# Editing a nanobody against bacterial UDP-N-acetyl-D-glucosamine 6-dehydrogenase

Target sequence: MPEFVVDNTMKLLNEQKKAMNGSKVLLMGVAYKKDIDDMRESPALKVIEHLEKNGAEVIYNDPYVPEFKHNGKEYISVEWEKAIDDADIVLITTDHSCYNYEEMVKRAKIFYDTRNASKDVKNNREKIHKL

Starting nanobody, numbered sequentially rather than by an antibody scheme: EVQLVESGGGLVKPGGSLRLSCAASGFTFSRSSMAWFRQAPGKEREFVSAIFRKGETYYADSVKGRFTISRDNAKNSLYLQMNSLRAEDTAVYYCAATDLGSWSSRFDYWGQGTLVTVSS

Backbone model:
């Protein structure tokens, strides 16, 4: 699953003539459960690993996981509203109900939804790419 | 060689202020995101504040409104102004920088830390 998500991310970037290497990925949601130790087994961690292995620059947002440690590296959550205009692709990996999906789809250059989180978005639906 | 050297730690009473500095070398400072983390005795290292290349700032909830992060790209320096200090702010404070690229949540380079003790 994580490799399929990353492969599709690469295809979507390629359709816009952008290589994965050097691309800016805003990853929305990393929570698996509320326990910090469960983050090491979250599918999002594997997605981040594969994105970084392919040279992507990854920023994440998760209001429930303000920071985490993985493979000796420290990661921090950013405010997606400040980051989204610079992102080459917005990738939804956790479908938090608190997210404003309408605004995310409007502002994103590419919007990749792996959770059907955007099911109720009314505008700009042509920009939504699903798993 | 990437080097991050913190200074400005010390002993301060509750309600007091300190300003931490981090001198950076060995990389293009202006193209990197910078952060402060801290580690209290017996606890995991935790995020305090970050400032990204374009000036966006982020704060842990426990320090919002009390701490201010800033950077001076001309001096290759990162700062943390800590006001209204509390006993629970006692920790070793670490300066951190992103590895490669200007767009990352991941912090790979670390300083040696500077001790801040908040005590009556």
């Amino acid at each position: 699953m994580p490799e399929f998500v990353v492969d599709n991310t690469m295809k979507l970037l390629n359709e816009q003539k952008k290589a994965m290497n050097g691309s800016k990925v805003l990853l929305m949601g990393v929570a698996y459960k509320k326990d910090i130790d469960d983050m090491r087994e979250s599918p999002a961690l594997k997605v981040i690993e594969h994105l970084e292995k392919n040279g992507a620059e990854v920023i994440y947002n998760d209001p429930y996981v303000p920071e985490f440690k993985h493979n000796g590296k420290e990661y921090i959550s950013v405010e997606w509203e400040k980051a989204i205009d610079d992102a080459d692709i917005v990738l939804i990996t956790t479908d938090h109900s608190c997210y404003n999906y309408e605004e995310m789809v409007k502002r994103a250059k590419i919007f990749y939804d792996t959770r059907n989180a955007s099911k109720d978005v009314k505008n700009n639906r042509e920009k939504i790419h699903k798993l | 060689e990437v080097q991050l050297v913190e200074s400005g730690g010390g002993l301060v009473k509750p309600g007091g202020s300190l300003r931490l500095s981090c001198a950076a070398s060995g990389f293009t400072f202006s193209r990197s995101s910078m952060a402060w983390f801290r580690q209290a005795p017996g606890k995991e290292r935790e995020f305090v504040s970050a400032i990204f290349r374009k000036g966006e700032t982020y704060y842990a909830d426990s320090v919002k409104g009390r701490f201010t992060i800033s950077r001076d790209n001309a001096k290759n320096s990162l700062y943390l102004q800590m006001n209204s200090l509390r006993a629970e702010d006692t920790a070793v404070y670490y300066c951190a920088a992103t590895d490669l690229g200007s767009w990352s949540s991941r912090f790979d380079y670390w300083g040696q830390g500077t001790l801040v003790t908040v005590s009556s």

All structures and outcomes here are computed predictions, plausible but untested by experiment.

## Ser102 to Gly

The nanobody's Ser102, in CDR3, only grazes target Glu57. With Gly in its place, predicted binding improves on the starting design.

That contact stays faint, but elsewhere binder Lys64 gains a salt bridge to target Glu79 and binder Leu100 meets target Glu52, while some other packing is lost. Glycine's flexibility may let the loop settle differently. The edit is kept.

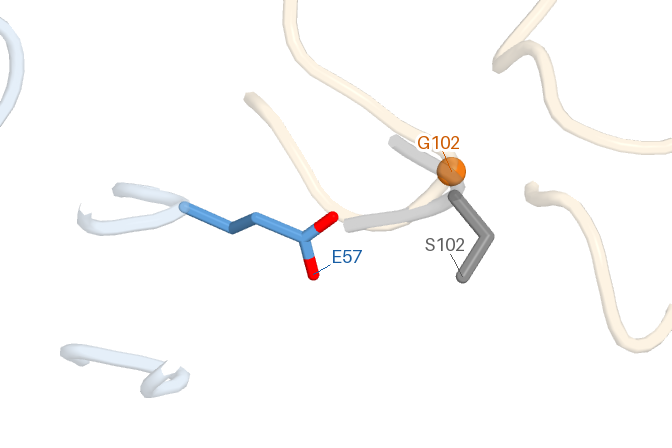
Ser102 to Gly beside target Glu57, with the old side chain gray, the new residue orange and the target blue. Each close-up shows one of several predicted models, with close polar atoms joined by dashes; only those that persist from model to model count as bonds in the text.

## Trp103 to Ala and Arg106 to Trp

In CDR3, Trp103 lies against a broad target patch including Lys24, Ile59 and Ala83, while Arg106 forms a salt bridge with target Glu52. Introducing Ala and Trp is predicted to lower binding sharply.

The candidate cannot be placed reliably and is dropped. Lost packing, a lost charge pair or both could be responsible.

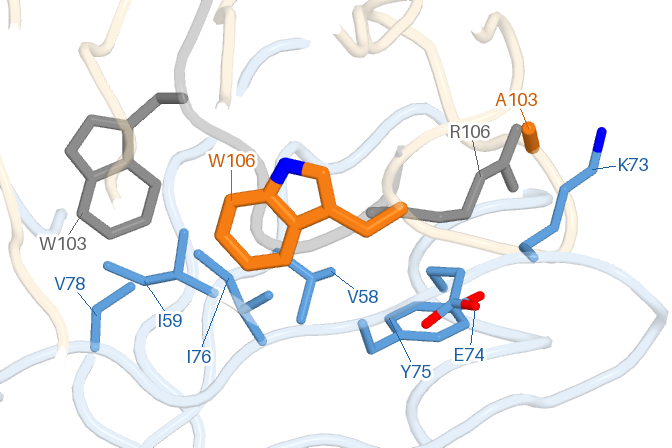
Trp103 to Ala and Arg106 to Trp, overlaid on the earlier pose near target Ile59, Lys73 and Tyr75.

## Arg106 to Glu and Asp108 to Met

Arg106 and Asp108 of CDR3 pair with the target's oppositely charged Glu52 and Lys73. These edits render the binder far less potent in the prediction.

Its position becomes uncertain, plausibly because both salt bridges go and an acid now faces target Glu52. Neither edit is kept.

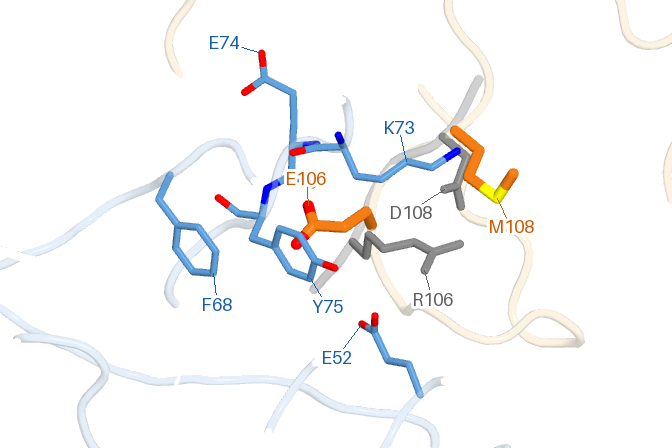
Arg106 to Glu and Asp108 to Met, overlaid on the earlier pose near target Glu52 and Lys73.

## Arg53 to Asp and Glu56 to Leu

In CDR2, Arg53 has no lasting contact with the target, and Glu56 sits near the like-charged target Asp86. If these edits go ahead, the best design so far is expected to be outperformed by a wide margin.

Asp53 has no steady partner either, and Leu56 just brushes target Lys82 and Asp86. Relief of charge repulsion is a reasonable explanation, though neither edit can be credited alone. Both carry forward.

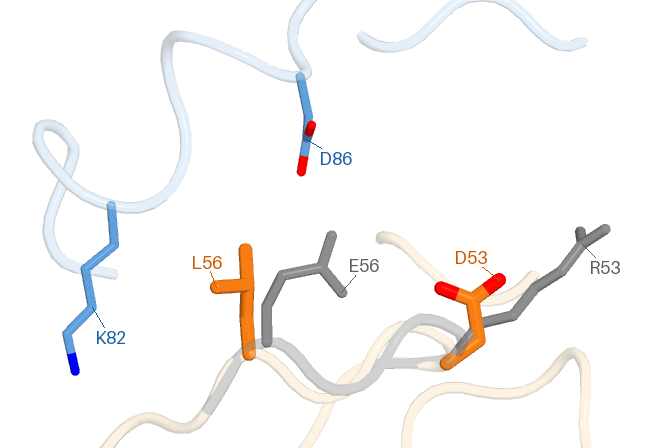
Arg53 to Asp and Glu56 to Leu, with target Lys82 and Asp86.

## Phe107 to Arg

Phe107, in CDR3, rests on target Ile76 and shares a backbone hydrogen bond with target Glu74. Computed affinity after the edit stands far below that of the best design so far.

Arg keeps the hydrogen bond but loses the packing, and binder Phe47 loses its bond to target Glu67. The nonpolar Ile76 probably needs a hydrophobic partner, so Phe stays.

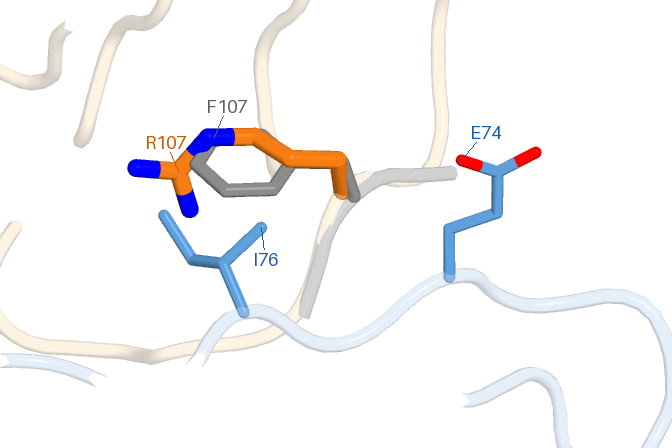
Phe107 to Arg, with target Glu74 and Ile76.

## Ser104 to Asp

Ser104, in CDR3, lightly touches target Val58 and Ile59. With Asp, predicted binding deteriorates greatly.

No dependable pose emerges, and the edit is discarded. A larger, charged group may fit poorly so close to the target strand.

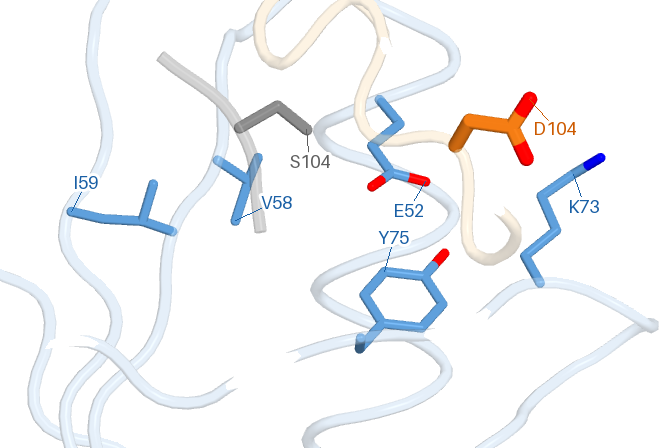
Ser104 to Asp, overlaid on the earlier pose near target Val58 and Ile59.

## Tyr58 to Asn and Ser104 to Leu

Tyr58, in CDR2, lies along target Val78, Glu79 and Lys82, while Ser104 skims target Val58 and Ile59. Introducing Asn and Leu is expected to lower binding steeply.

The binding arrangement is unresolved. Losing the ring or crowding position 104 could each contribute, and neither edit is retained.

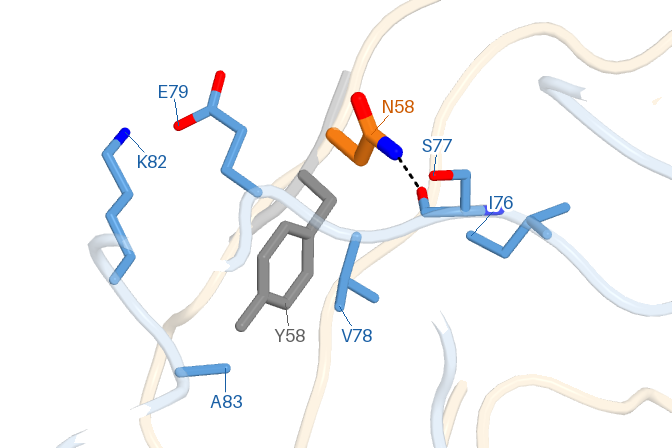
Tyr58 to Asn, with target Val78, Glu79 and Lys82.

## Tyr58 to His

This candidate changes only Tyr58, the ring against target Val78, Glu79 and Lys82. His renders the binder more potent in the model.

His58 contacts target Ser77, Val78 and Glu79, hydrogen bonding to Glu79 and the Ser77 backbone. Binder Asp53 also gains a salt bridge to target Lys24, though it nears the like-charged target Glu57. The smaller polar ring seems to suit this loop by combining packing with hydrogen bonds. The edit is kept.

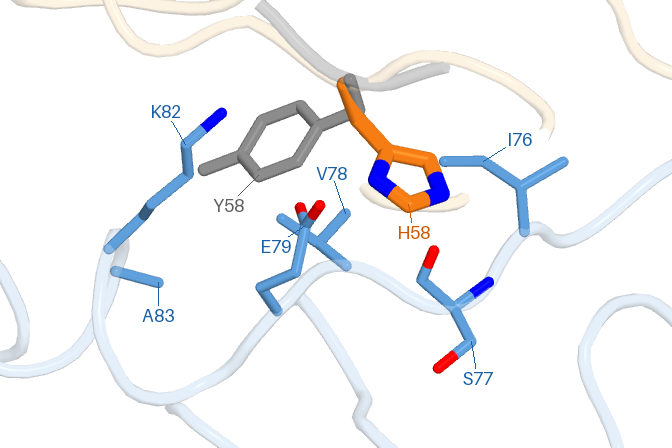
Tyr58 to His, with target Ser77, Val78 and Glu79.

## Phe107 to Gln

Phe107 still covers target Ile76 and pairs with the backbone of target Glu74. If Gln replaces it, the best design so far is predicted to remain much the better binder.

The candidate's contacts cannot be read reliably. Gln, like Arg, is polar and lacks a ring, which supports a need for hydrophobic packing here.

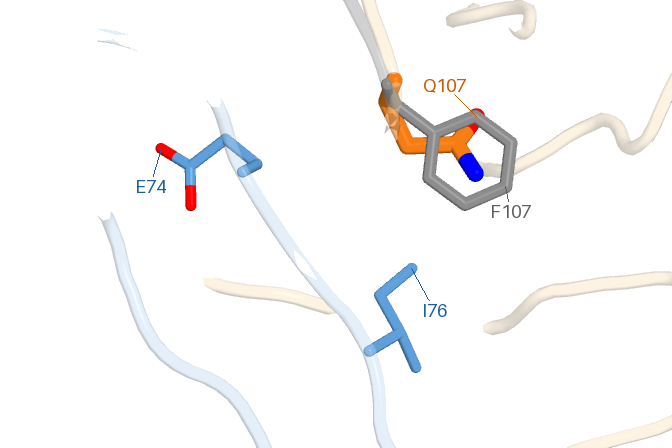
Phe107 to Gln, with target Glu74 and Ile76.

## Leu100 to Ile

Leu100, in CDR3, leans on target Glu52. Modelled affinity after the edit stands about level with that of the best design so far.

Ile makes the same contact, although binder Leu56 loses touch with target Val78. The site apparently accepts either isomer, and Leu stays.

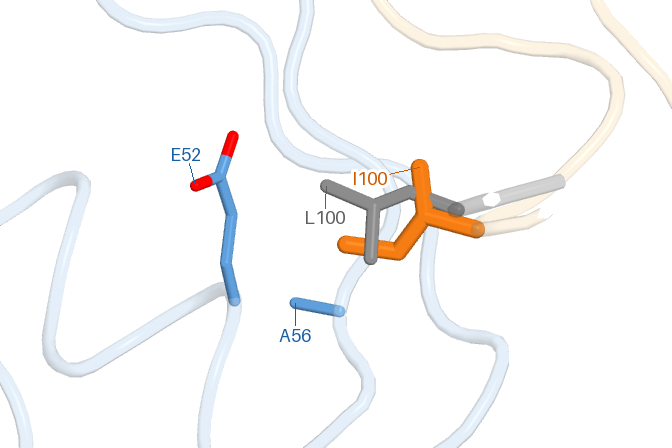
Leu100 to Ile, with target Glu52 and Ala56.

## Leu56 to Phe

Leu56 of CDR2 now nestles against target Val78, Lys82 and Ala83. With Phe, predicted binding deteriorates.

The ring keeps the first two contacts but loses Ala83, and a new salt bridge from binder Lys54 to target Asp86 does not appear to compensate. Leucine's branched shape probably fits better, and it is retained.

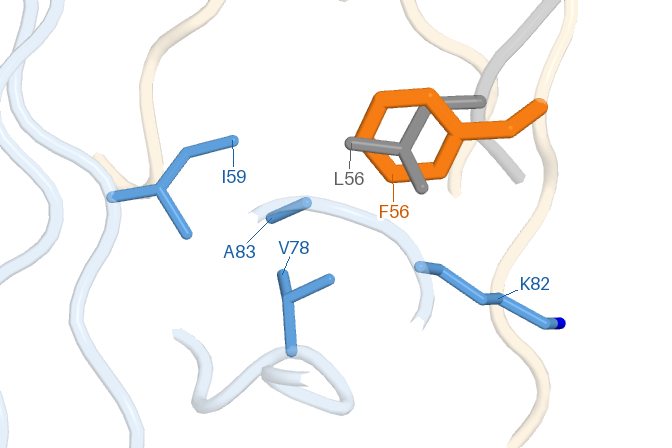
Leu56 to Phe, with target Val78, Lys82 and Ala83.

## Ser104 to Asp alongside His58

In the design carrying His58, Ser104 still makes only glancing contact with target Val58 and Ile59. Introducing Asp is predicted to lower binding drastically.

Again the pose is uncertain and the edit is dropped. Serine's sparse contacts do not explain this sensitivity; it may help shape the loop.

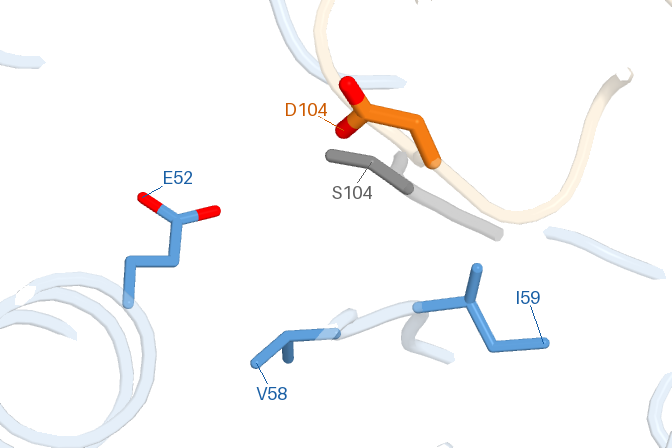
Ser104 to Asp, with target Glu52, Val58 and Ile59.

## Leu56 to Tyr and Arg106 to Phe

Leu56 touches target Val78, Lys82 and Ala83, while Arg106 pairs with target Glu52 and lies against target Lys73 and Tyr75. The two edits render the binder far less potent in the computation.

No trustworthy placement is found, and both are discarded. A ring may fit poorly at position 56, and Phe cannot form a salt bridge, but these effects cannot be separated.

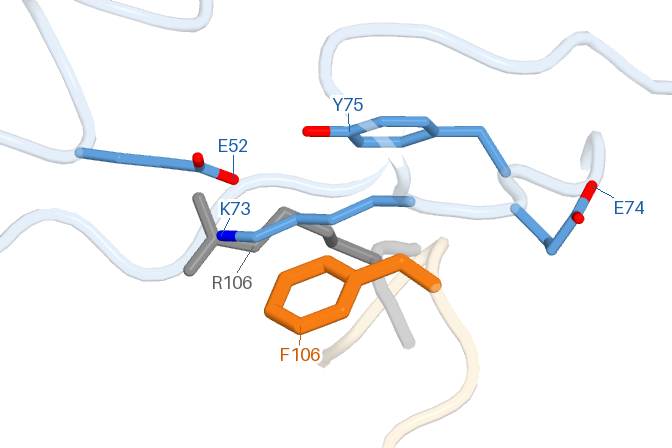
Arg106 to Phe, with target Glu52, Lys73 and Tyr75.

## Trp103 to Gly

Trp103 spans target Lys24, Glu57, Ile59, Ala83, Asp86 and Ala87, and its backbone hydrogen bonds to target Glu57 and Val58. If Gly goes in, the best design so far is expected to remain by far the stronger binder.

Gly103 makes only a backbone hydrogen bond to target Lys24, and binder Phe52 and Leu56 lose contact with target Ile59 and Ala83, respectively. The indole probably anchors this whole region, so Trp stays.

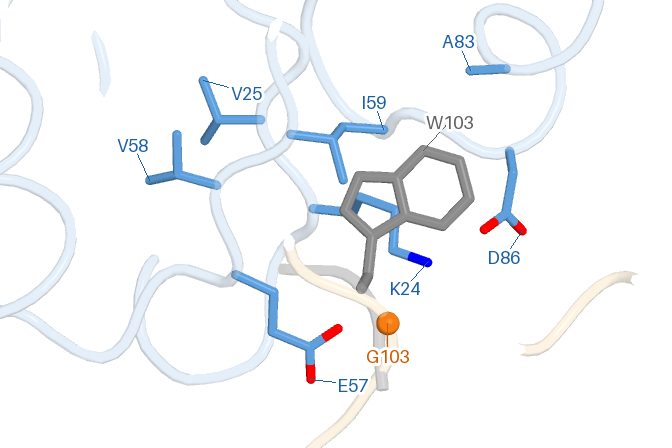
Trp103 to Gly, with target Lys24, Glu57, Ile59 and Ala83.

## Trp103 to His

Here His replaces Trp103 on the same target patch around Ile59 and Ala83. Predicted affinity stands far below that of the best design so far.

The candidate finds no clear position and is set aside. A smaller, more polar ring apparently cannot replace tryptophan's broad surface.

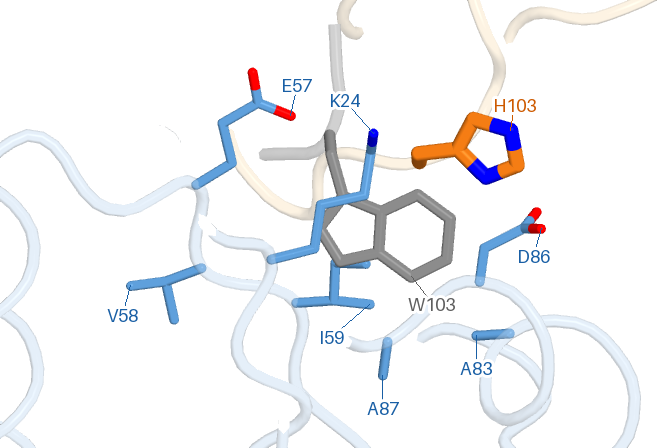
Trp103 to His, with target Lys24, Ile59, Ala83 and Ala87.

## The resulting design

The best design overall carries Arg53 to Asp, Glu56 to Leu, Tyr58 to His and Ser102 to Gly. It is predicted to bind far better than the starting nanobody, with a confidently modelled interface.

Final sequence: EVQLVESGGGLVKPGGSLRLSCAASGFTFSRSSMAWFRQAPGKEREFVSAIFDKGLTHYADSVKGRFTISRDNAKNSLYLQMNSLRAEDTAVYYCAATDLGGWSSRFDYWGQGTLVTVSS

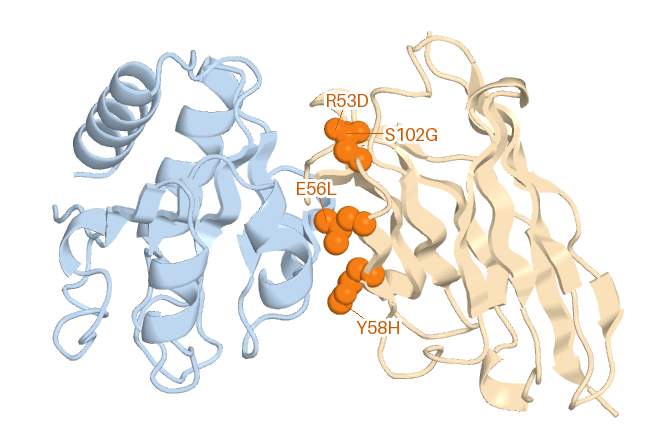
The final complex, with the target pale blue, the binder pale orange and the changed side chains as orange spheres.

## What this target wants from a binder

The predictions favor a CDR3 whose backbone, at positions 103, 105 and 107, hydrogen bonds to target strand residues Val58, Ile76 and Glu74. They favor large hydrophobic rings there, with Trp103 over target Ile59 and Phe107 over target Ile76, alongside small residues, Gly102 and Ser104. Binder Arg106 and Asp108 complement target Glu52 and Lys73, although neither is tested alone.

In CDR2, the predictions favor a compact hydrogen-bonding ring, His58, beside target Ser77 and Glu79, and aliphatic Leu56 together with Asp53. Binder position 100 accepts Leu or Ile.

They argue against shrinking Trp103, making position 107 polar, placing Asp at 104 or putting a ring at 56, and, less certainly, against disrupting the CDR3 salt bridges.